Biochemist: The target is Immunity protein 50 of a polymorphic toxin system: MTLSMEQVSKVSEAFHRFEDGLIISFEFFYLPNEPLAAQVIFHARDHRIKGNVWKKVKVIVGAVEELSAKIKGNQFNSICSGVRILKFDDVWCVEIDGNYDMDADPTSLAQIREDGELYIIGRQIKILEIED

The starting antibody Fv, with chains H: and L: each numbered sequentially, is: VH: EVQLVESGGGVVQPGRSLRLSCAASGFTITSYHMHWVRQAPGKGLEWVAVIKDGSGYTYYADSVKGRFTISRDNSKSTLYLQMNNLRAEDTAVYYCARAKAITKKLGSSSENSLEYWGQGTLVTVSS VL: QSVLTQPPSVSAAPGQKVTISCSGSSSNIGFSYVSWYQQLPGTAPKLLIYDNNKRPSGIPDRFSGSKSGTSATLGITGLQTGDEADYYCGTWDISTLEVVFGGGTKLTVL

Here is the predicted structure of the unmutated complex.
């Protein structure tokens, strides 16, 4: 059950790509008889609503082909350059706070693998907004 | 070689509008968070607004929300502050500031450390 | 009222040491890196300390910064008359998405 790029973009815009939000969890799951799955929970301001309203957003990636997480224990969990949810052919990539040209998203999975430190690549994506 | 020069300040009546400009040189203006900070006479620093690098998302202090708009024009290397419905409490020296660049890694950031400041431009709102 | 709390003034003799405190909350100092600014009379503020304890190029090592919990401290040793200025702490507040400053501390060198 995979969202359209339009649906993904609407959620991403609503939370300003989770910029200045928090990463709460990064989890992966080996479930019996299922492909590898992963999820990330973000806590960020909902910019569709006036005032300082924060929501949790769960991004679930199914049929994960690859993920990477390079985290140092002394890092804070704030998101500085944003989260990119991109599609390359038949695969989705959730790329978190990578160091790319500020004017452009990465244009290939090769670029993400080279420069990214926290990302998930898989064939299915689901996004759930969770009320606090 | 990094320089920020504010202009557009002056004396205006309450309820009027004014647009401040900040001419930037020595760097690409869209590559850094750009801020406005003001200081009322004899008072401390008060942050006004930011326009984020790259994305261009904007955030404002509660005291100016809905009245002020921060913007930039990369082709002119200029940051702007549009100030509408001015009030006496908006009287201040307005500073343009560039945040310090950092690696874009997970963590809270020095990109909100204001590394370069202009000389300021005075806005007086008086009837 | 400023979001961050600083003493309104401090004083010490030339050659002495002084510290300036800055108190905040978990959403600002407790979460984000702290900066310090020096403002000489009639001039724009100047970045003195960033990332809690780092100095920009050209700032002498007699200026130091530290952070513990929801508080930050600026230290100045070997005080000179040219250090008379207002000093501000500043940081990012993650809950409101704003830069917040302390009220400022006037340093007098007697």
């Amino acid at each position: 059950m995979t969202l359209s790029m339009e649906q993904v973009s609407k959620v991403s815009e609503a939370f300003h790509r989770f910029e200045d939000g928090l990463i709460i969890s990064f989890e992966f799951f080996y479930l019996p008889n299922e492909p590898l799955a992963a999820q990330v929970i973000f806590h960020a301001r909902d910019h569709r609503i006036k005032g300082n309203v924060w929501k949790k957003v769960k991004v679930i990636v199914g049929a994960v082909e690859e993920l990477s997480a390079k985290i140092k224990g002394n890092q804070f969990n704030s998101i500085c350059s944003g989260v990119r949810i991109l599609k390359f052919d038949d695969v989705w990539c959730v790329e978190i706070d990578g160091n790319y040209d500020m004017d452009a998203d990465p244009t290939s999975l090769a670029q993400i693998r080279e420069d990214g430190e926290l990302y998930i690549i898989g064939r299915q994506i689901k996004i759930l907004e969770i009320e606090d | 070689e990094v320089q920020l020069v504010e202009s557009g300040g002056g004396v205006v009546q309450p309820g009027r509008s004014l647009r401040l400009s900040c001419a930037a040189s020595g760097f690409t203006i869209t590559s850094y968070h750009m801020h406005w900070v003001r200081q009322a006479p004899g008072k401390g620093l008060e942050w006004v607004a930011v326009i984020k690098d790259g994305s261009g998302y904007t955030y404002y202090a509660d005291s100016v929300k809905g009245r002020f708009t921060i913007s930039r024009d990369n082709s002119k290397s200029t940051l702007y502050l549009q100030m509408n419905n001015l009030r006496a409490e908006d009287t201040a020296v307005y500073y343009c500031a560039r945040a310090k660049a950092i690696t874009k890694k997970l963590g809270s950031s020095s990109e909100n450390s204001l590394e370069y400041w202009g000389q300021g431009t005075l806005v007086t709102v008086s009837s | 009222q400023s979001v961050l709390t600083q003493p309104p003034s401090v004083s010490a003799a030339p050659g002495q040491k002084v510290t300036i405190s800055c108190s905040g909350s978990s959403s600002n100092i407790g979460f984000s890196y702290v900066s310090w600014y020096q403002q000489l009379p009639g001039t724009a503020p100047k970045l003195l300390i960033y990332d809690n304890n780092k100095r920009p190029s050209g700032i002498p090592d007699r200026f130091s910064g530290s952070k513990s919990g929801t508080s930050a401290t600026l230290g100045i040793t070997g005080l000179q008359t040219g250090d008379e200025a207002d000093y501000y702490c500043g940081t990012w507040d993650i809950s409101t998405l704003e830069v917040v400053f302390g009220g400022g501390t006037k340093l007098t060198v007697l």

Structural biologist: All structures and binding outcomes here are computed predictions, not measurements.

Biochemist: Is the design with H:Y59W and H:L106I predicted to strengthen or weaken binding?

Structural biologist: It is predicted to weaken it greatly, so the starting design remains the incumbent. Originally, H:Tyr59 hydrogen-bonds to target His16 and rests against His47, while H:Leu106 in CDR-H3 nestles against target Ile23, Asn77 and Ile79. The mutant cannot be placed reliably. Shape may matter even in these conservative swaps, but neither is tested alone.

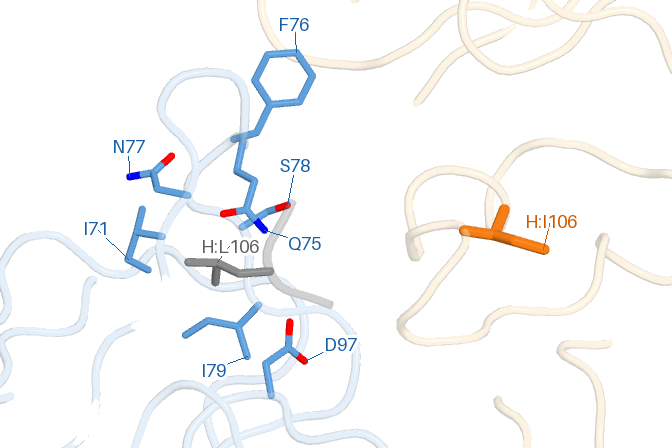
H:L106I overlaid on the incumbent's pose near target Asn77 and Ile79, with the old side chain gray, the new orange and target residues blue. In every panel, a dashed line is a polar contact in that particular model; some don't hold up in repeat predictions, and the text doesn't count them.

Biochemist: What would you expect H:K104L, H:G107K and H:S109N to do to binding?

Structural biologist: Probably weaken it. In the incumbent, H:Lys104 leans on target Asn99, H:Ser109 grazes target Cys80, and H:Gly107 forms backbone hydrogen bonds with target Phe76 and Ser78. No dependable binding mode emerges afterward. Such a close backbone approach may leave little room for lysine.

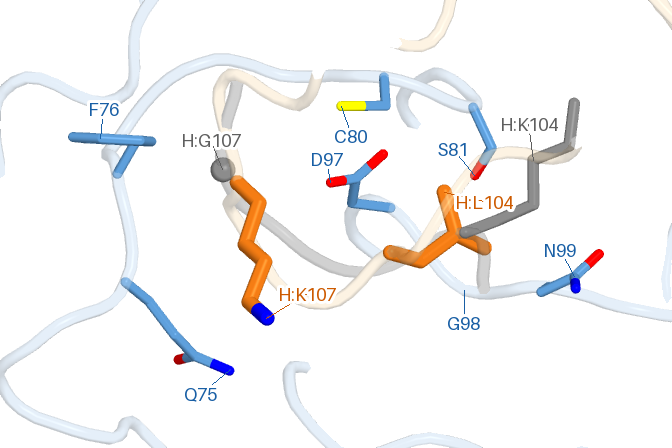
H:K104L and H:G107K with target Phe76, Cys80 and Asn99.

Biochemist: How do H:Y57V and L:S95G affect the favorability of binding?

Structural biologist: Predicted favorability falls sharply. Beforehand, H:Tyr57 lies against target His16, and the backbone of L:Ser95 hydrogen-bonds to target Asn52. The mutant's placement is uncertain. Glycine could still make that backbone bond, so I suspect the missing aromatic ring, though added flexibility could also hurt.

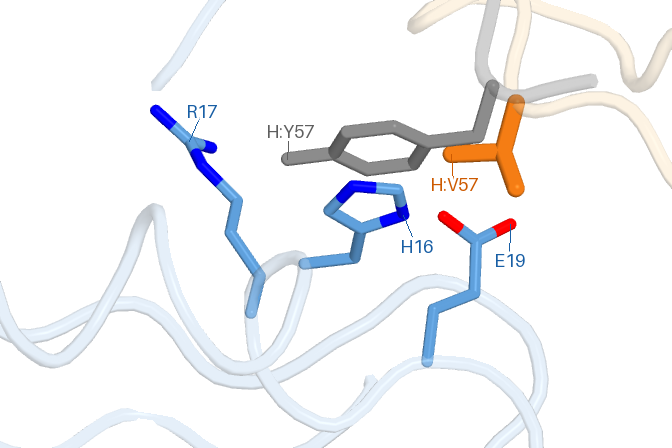
H:Y57V with target His16, Arg17 and Glu19.

Biochemist: Any binding penalty from H:L106Q with H:E111S?

Structural biologist: Yes, a predicted penalty. H:Gln106 keeps none of leucine's steady contacts, and H:Gly107 loses its backbone bond to target Ser78. Position H:111 has no steady partner before or after. Polar glutamine seems a poor match for the greasy surface of target Ile23 and Ile79.

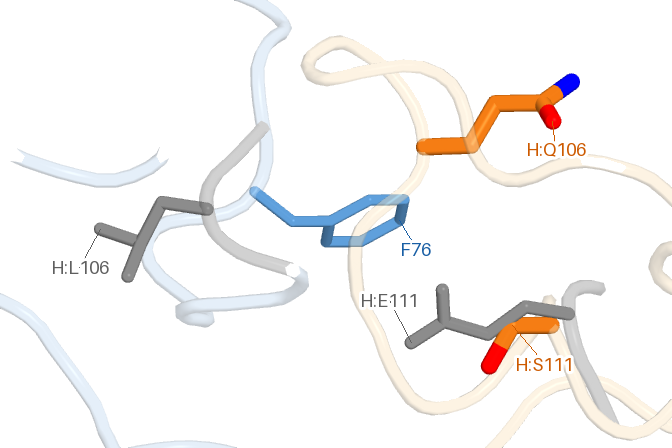
H:L106Q and H:E111S with target Phe76, the earlier binder overlaid on the new pose.

Biochemist: Should H:Y57N, L:I94V and L:S95D strengthen or weaken binding?

Structural biologist: They are predicted to weaken it substantially. They remove the ring beside target His16, shorten L:Ile94 where it brushes target Trp54, and put a charge near target Asn52. With no trustworthy arrangement for this design, I cannot apportion the loss.

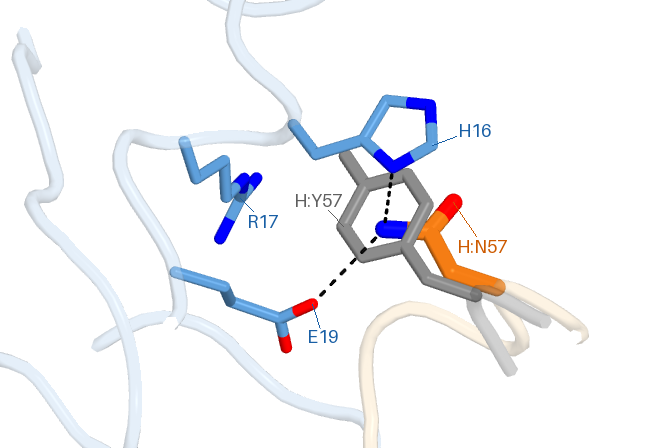
H:Y57N with target His16, Arg17 and Glu19.

Biochemist: What do you expect from H:D53R, H:K105N and L:S32E?

Structural biologist: Stronger predicted binding, and this design becomes the incumbent. H:Asp53 sits near the like charge of target Glu19, whereas arginine forms a salt bridge with target Asp103 and hydrogen-bonds to the Met102 backbone. H:Lys105 only skims the surface, but asparagine's compact amide suits the exposed backbone there: the residue bonds to target Cys80, Ser81, Gly82, Ile96 and Asp97. Position L:32 has no steady contact either way, so the heavy-chain mutations are the likelier contributors. Meanwhile, H:Glu111 ends up near another acid, target Asp20.

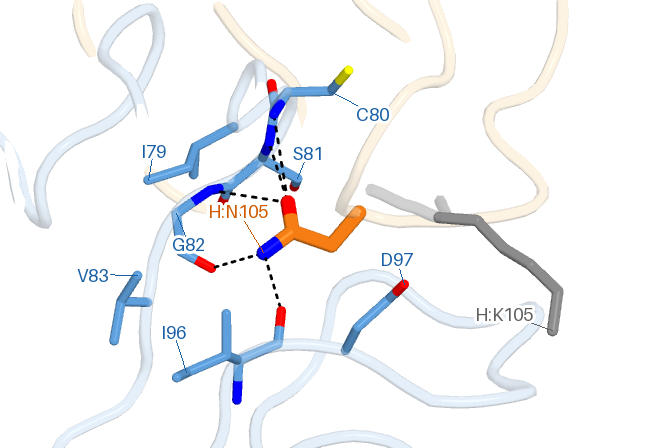
H:K105N with target Cys80, Ser81, Gly82, Ile96 and Asp97.

Biochemist: How does favorability respond to H:S55H and H:N105Y?

Structural biologist: It is computed to stay about the same, so the incumbent stands. H:His55 trades a faint contact with target Glu19 for packing against Arg17. H:Tyr105 loses asparagine's hydrogen bonds, and the H:Arg53 salt bridge also goes, along with some packing by H:Lys52 and H:Tyr57. Histidine may compensate, but the contacts do not really explain so little change.

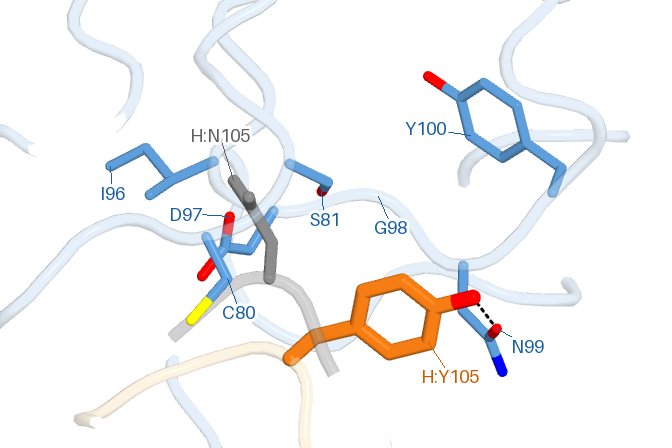
H:N105Y with target Cys80, Ser81, Ile96 and Asp97.

Biochemist: Is there a binding cost to H:H33W, H:R53N and H:E111I?

Structural biologist: Yes, a large predicted one. In the incumbent, H:His33 lightly meets target Glu19 and Cys80, H:Arg53 pairs with target Asp103, and H:Glu111 rests on target Cys80. The mutant has no convincing orientation. Asparagine cannot form a salt bridge, and tryptophan may crowd the site, but both explanations are inferences.

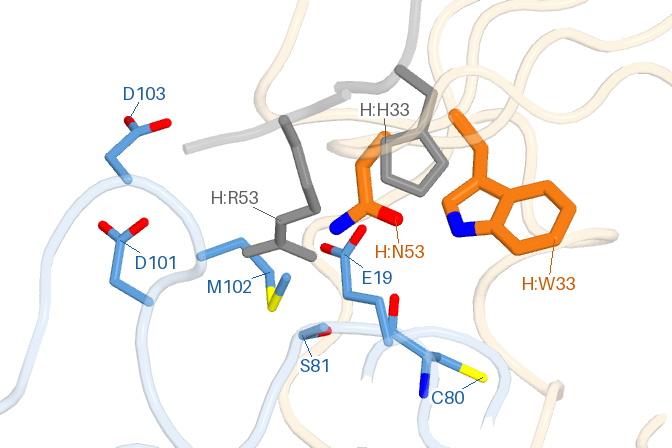
H:R53N and H:H33W with target Glu19, Cys80 and Asp103.

Biochemist: Are H:Y57R and L:L97F predicted to tighten or loosen binding?

Structural biologist: The prediction is much looser binding. The incumbent's H:Tyr57 packs against target Glu13 and His16 and hydrogen-bonds to that glutamate, while L:Leu97 lies along target Arg45. The new contacts cannot be read reliably. Arginine might seem suited to a nearby acid, but it may be no substitute for the ring.

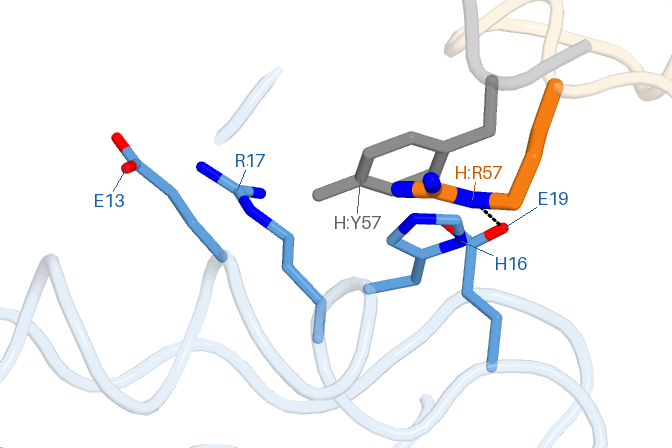
H:Y57R with target Glu13, His16 and Arg17.

Biochemist: What would H:G54L and H:G107V do to binding strength, if anything?

Structural biologist: I expect them to reduce it severely. H:Gly54 just reaches target Asp103, and H:Gly107 pairs with the backbone of target Ser78. No well-defined complex emerges for the mutant. Glycine permits tight turns and close approaches, which bulkier residues could obstruct at either site.

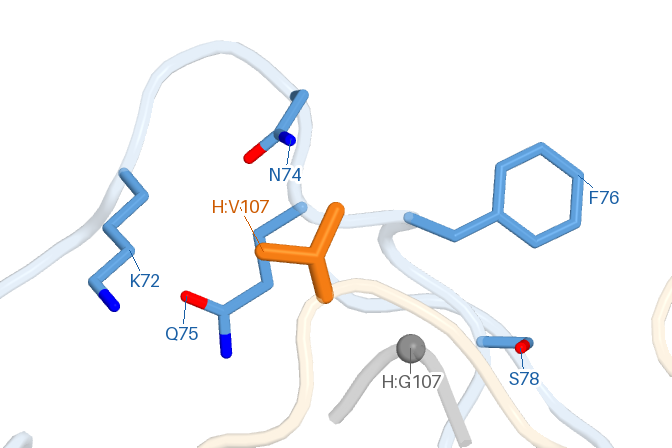
H:G107V overlaid on the incumbent's pose, with target Gln75, Phe76 and Ser78.

Biochemist: What happens to favorability with H:R53H and H:I102E?

Structural biologist: It drops steeply in the prediction. H:His53 only grazes target Ser81 and Asp103, giving up arginine's salt bridge and its bond to target Met102. H:Glu102 gains a hydrogen bond to target Ser81, which isoleucine merely brushes. Histidine is shorter and mostly neutral, and an extra acid may be unwelcome on this acidic surface.

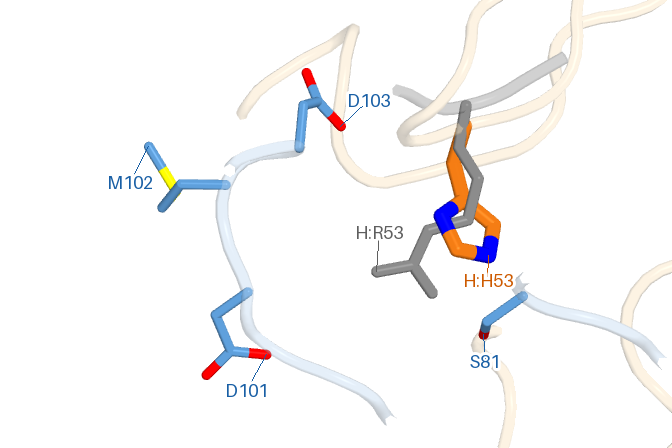
H:R53H with target Ser81, Met102 and Asp103.

Biochemist: Any penalty from H:Y59M with H:K104R?

Structural biologist: Yes, a heavy one is predicted. Methionine lacks the ring and hydroxyl that H:Tyr59 presents to target His16 and His47. The incumbent's H:Lys104 forms salt bridges with target Asp97 and Glu117, and arginine preserves that charge. That points tentatively to the tyrosine, although this design's placement is too uncertain to check.

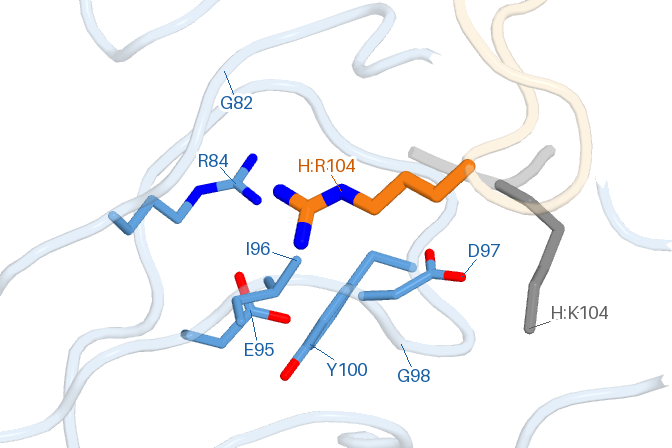
H:K104R overlaid on the incumbent's pose, with target Arg84, Glu95 and Asp97.

Biochemist: Is the design with H:H33N and H:E111K expected to bind more strongly or more weakly?

Structural biologist: It is expected to bind more strongly, and it becomes the incumbent. H:Lys111 gives up packing against target Cys80 but turns a like-charge encounter with target Asp20 into a salt bridge. H:Asn33 loses histidine's marginal contacts. Charge reversal is the plausible cause, though it is not isolated.

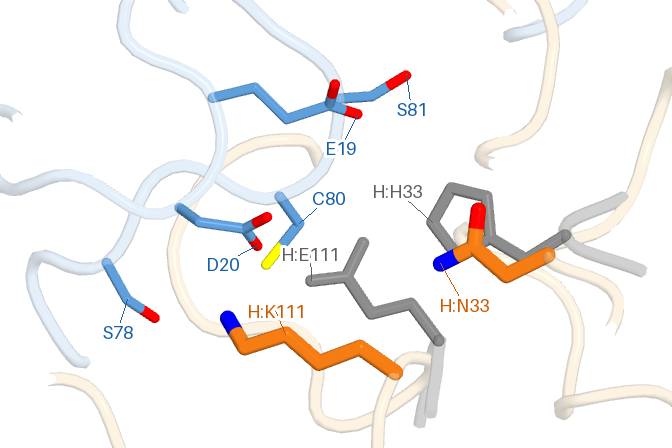
H:E111K and H:H33N with target Glu19, Asp20 and Cys80.

Biochemist: What would you expect of H:N105T with L:W92Y?

Structural biologist: Weaker predicted binding. H:Thr105 still bonds to target Cys80, Ile96 and Asp97, but loses the bonds to Ser81 and Gly82 and the packing against Met102. L:Tyr92 keeps tryptophan's contact with target Asp20 and adds a hydrogen bond. Threonine's hydroxyl perhaps cannot span the backbone groups that an amide reaches.

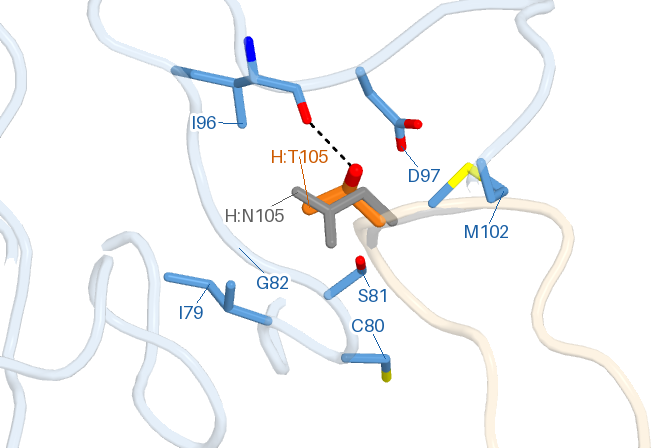
H:N105T with target Cys80, Ser81, Gly82 and Ile96.

Biochemist: How is favorability affected by H:N105W and L:Y33F?

Structural biologist: The computed favorability goes down. H:Trp105 rests on target Ser81 and Asp97 without asparagine's hydrogen bonds, although the H:Leu106 backbone gains one to target Asp97. L:Phe33 meets target Phe76 as tyrosine does. Lost polar bonding may be the cost, but the neutral design with H:Tyr105 and H:His55 makes that uncertain.

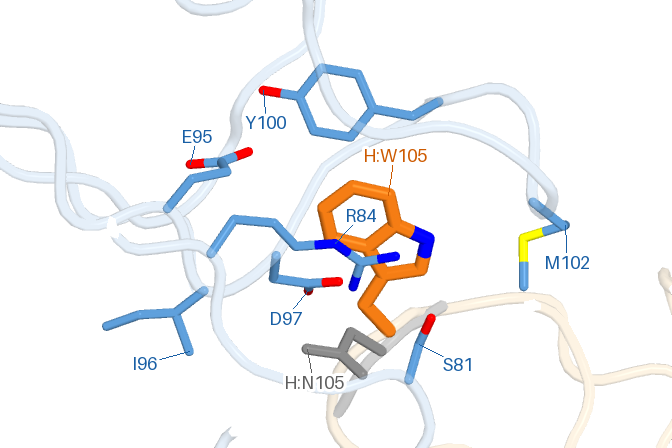
H:N105W with target Ser81, Ile96 and Asp97.

Biochemist: Do H:Y59M and L:E32L carry a binding penalty?

Structural biologist: Yes, a large modelled penalty. H:Met59 loses the hydrogen bond and packing with target His16 and only skims His47 and Asp20. Position L:32 shifts its glancing contact from target Ser78 to Phe76, and H:Lys52 swaps packing for a salt bridge with target Glu19. Methionine at H:59 fares badly with different companion mutations, which suggests that tyrosine matters.

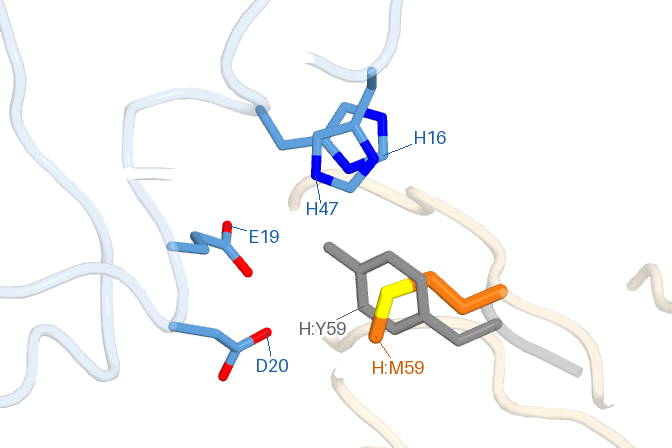
H:Y59M with target His16, Glu19, Asp20 and His47.

Biochemist: Which design comes out best overall?

Structural biologist: The one carrying H:H33N, H:D53R, H:K105N, H:E111K and L:S32E. It is predicted to bind far better than the start, with moderate confidence in its interface: VH: EVQLVESGGGVVQPGRSLRLSCAASGFTITSYNMHWVRQAPGKGLEWVAVIKRGSGYTYYADSVKGRFTISRDNSKSTLYLQMNNLRAEDTAVYYCARAKAITKNLGSSSKNSLEYWGQGTLVTVSS VL: QSVLTQPPSVSAAPGQKVTISCSGSSSNIGFEYVSWYQQLPGTAPKLLIYDNNKRPSGIPDRFSGSKSGTSATLGITGLQTGDEADYYCGTWDISTLEVVFGGGTKLTVL

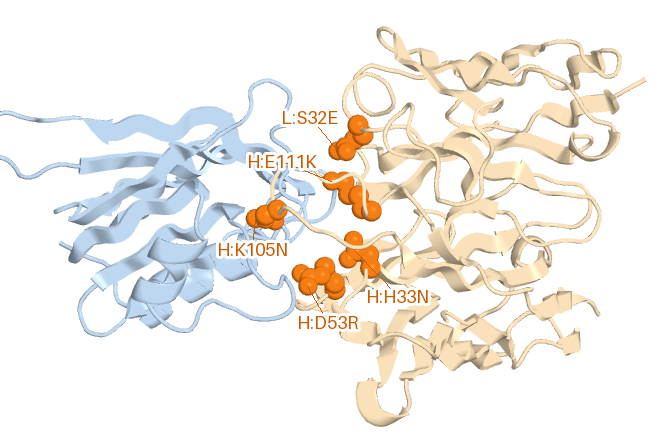
The final complex, with the target pale blue, the binder pale orange and side chains that differ from the start as orange spheres.

Biochemist: So what does this target want from a binder?

Structural biologist: The predictions favor positive side chains facing its acids: H:Lys52 and H:Lys111 at target Asp20, H:Arg53 at target Asp103, and H:Lys104 at target Asp97 and Glu117. In CDR-H3, they also favor a small amide at H:105 for backbone hydrogen bonding, leucine at H:106 against the target's isoleucines, and glycine at H:107 for a close approach.

Tyrosines at H:57 and H:59 cover the region around target His16, and every design replacing either fares much worse. The light chain adds aromatic packing, with L:Phe31, L:Tyr33 and L:Trp92 against target Leu22, Phe76 and Asp20, respectively.

The predictions argue against acids beside target Glu19 and Asp20, bulk at H:107, and replacing that leucine or those tyrosines, even with similar residues. Because the mutations always come in groups, each single-position preference remains an inference.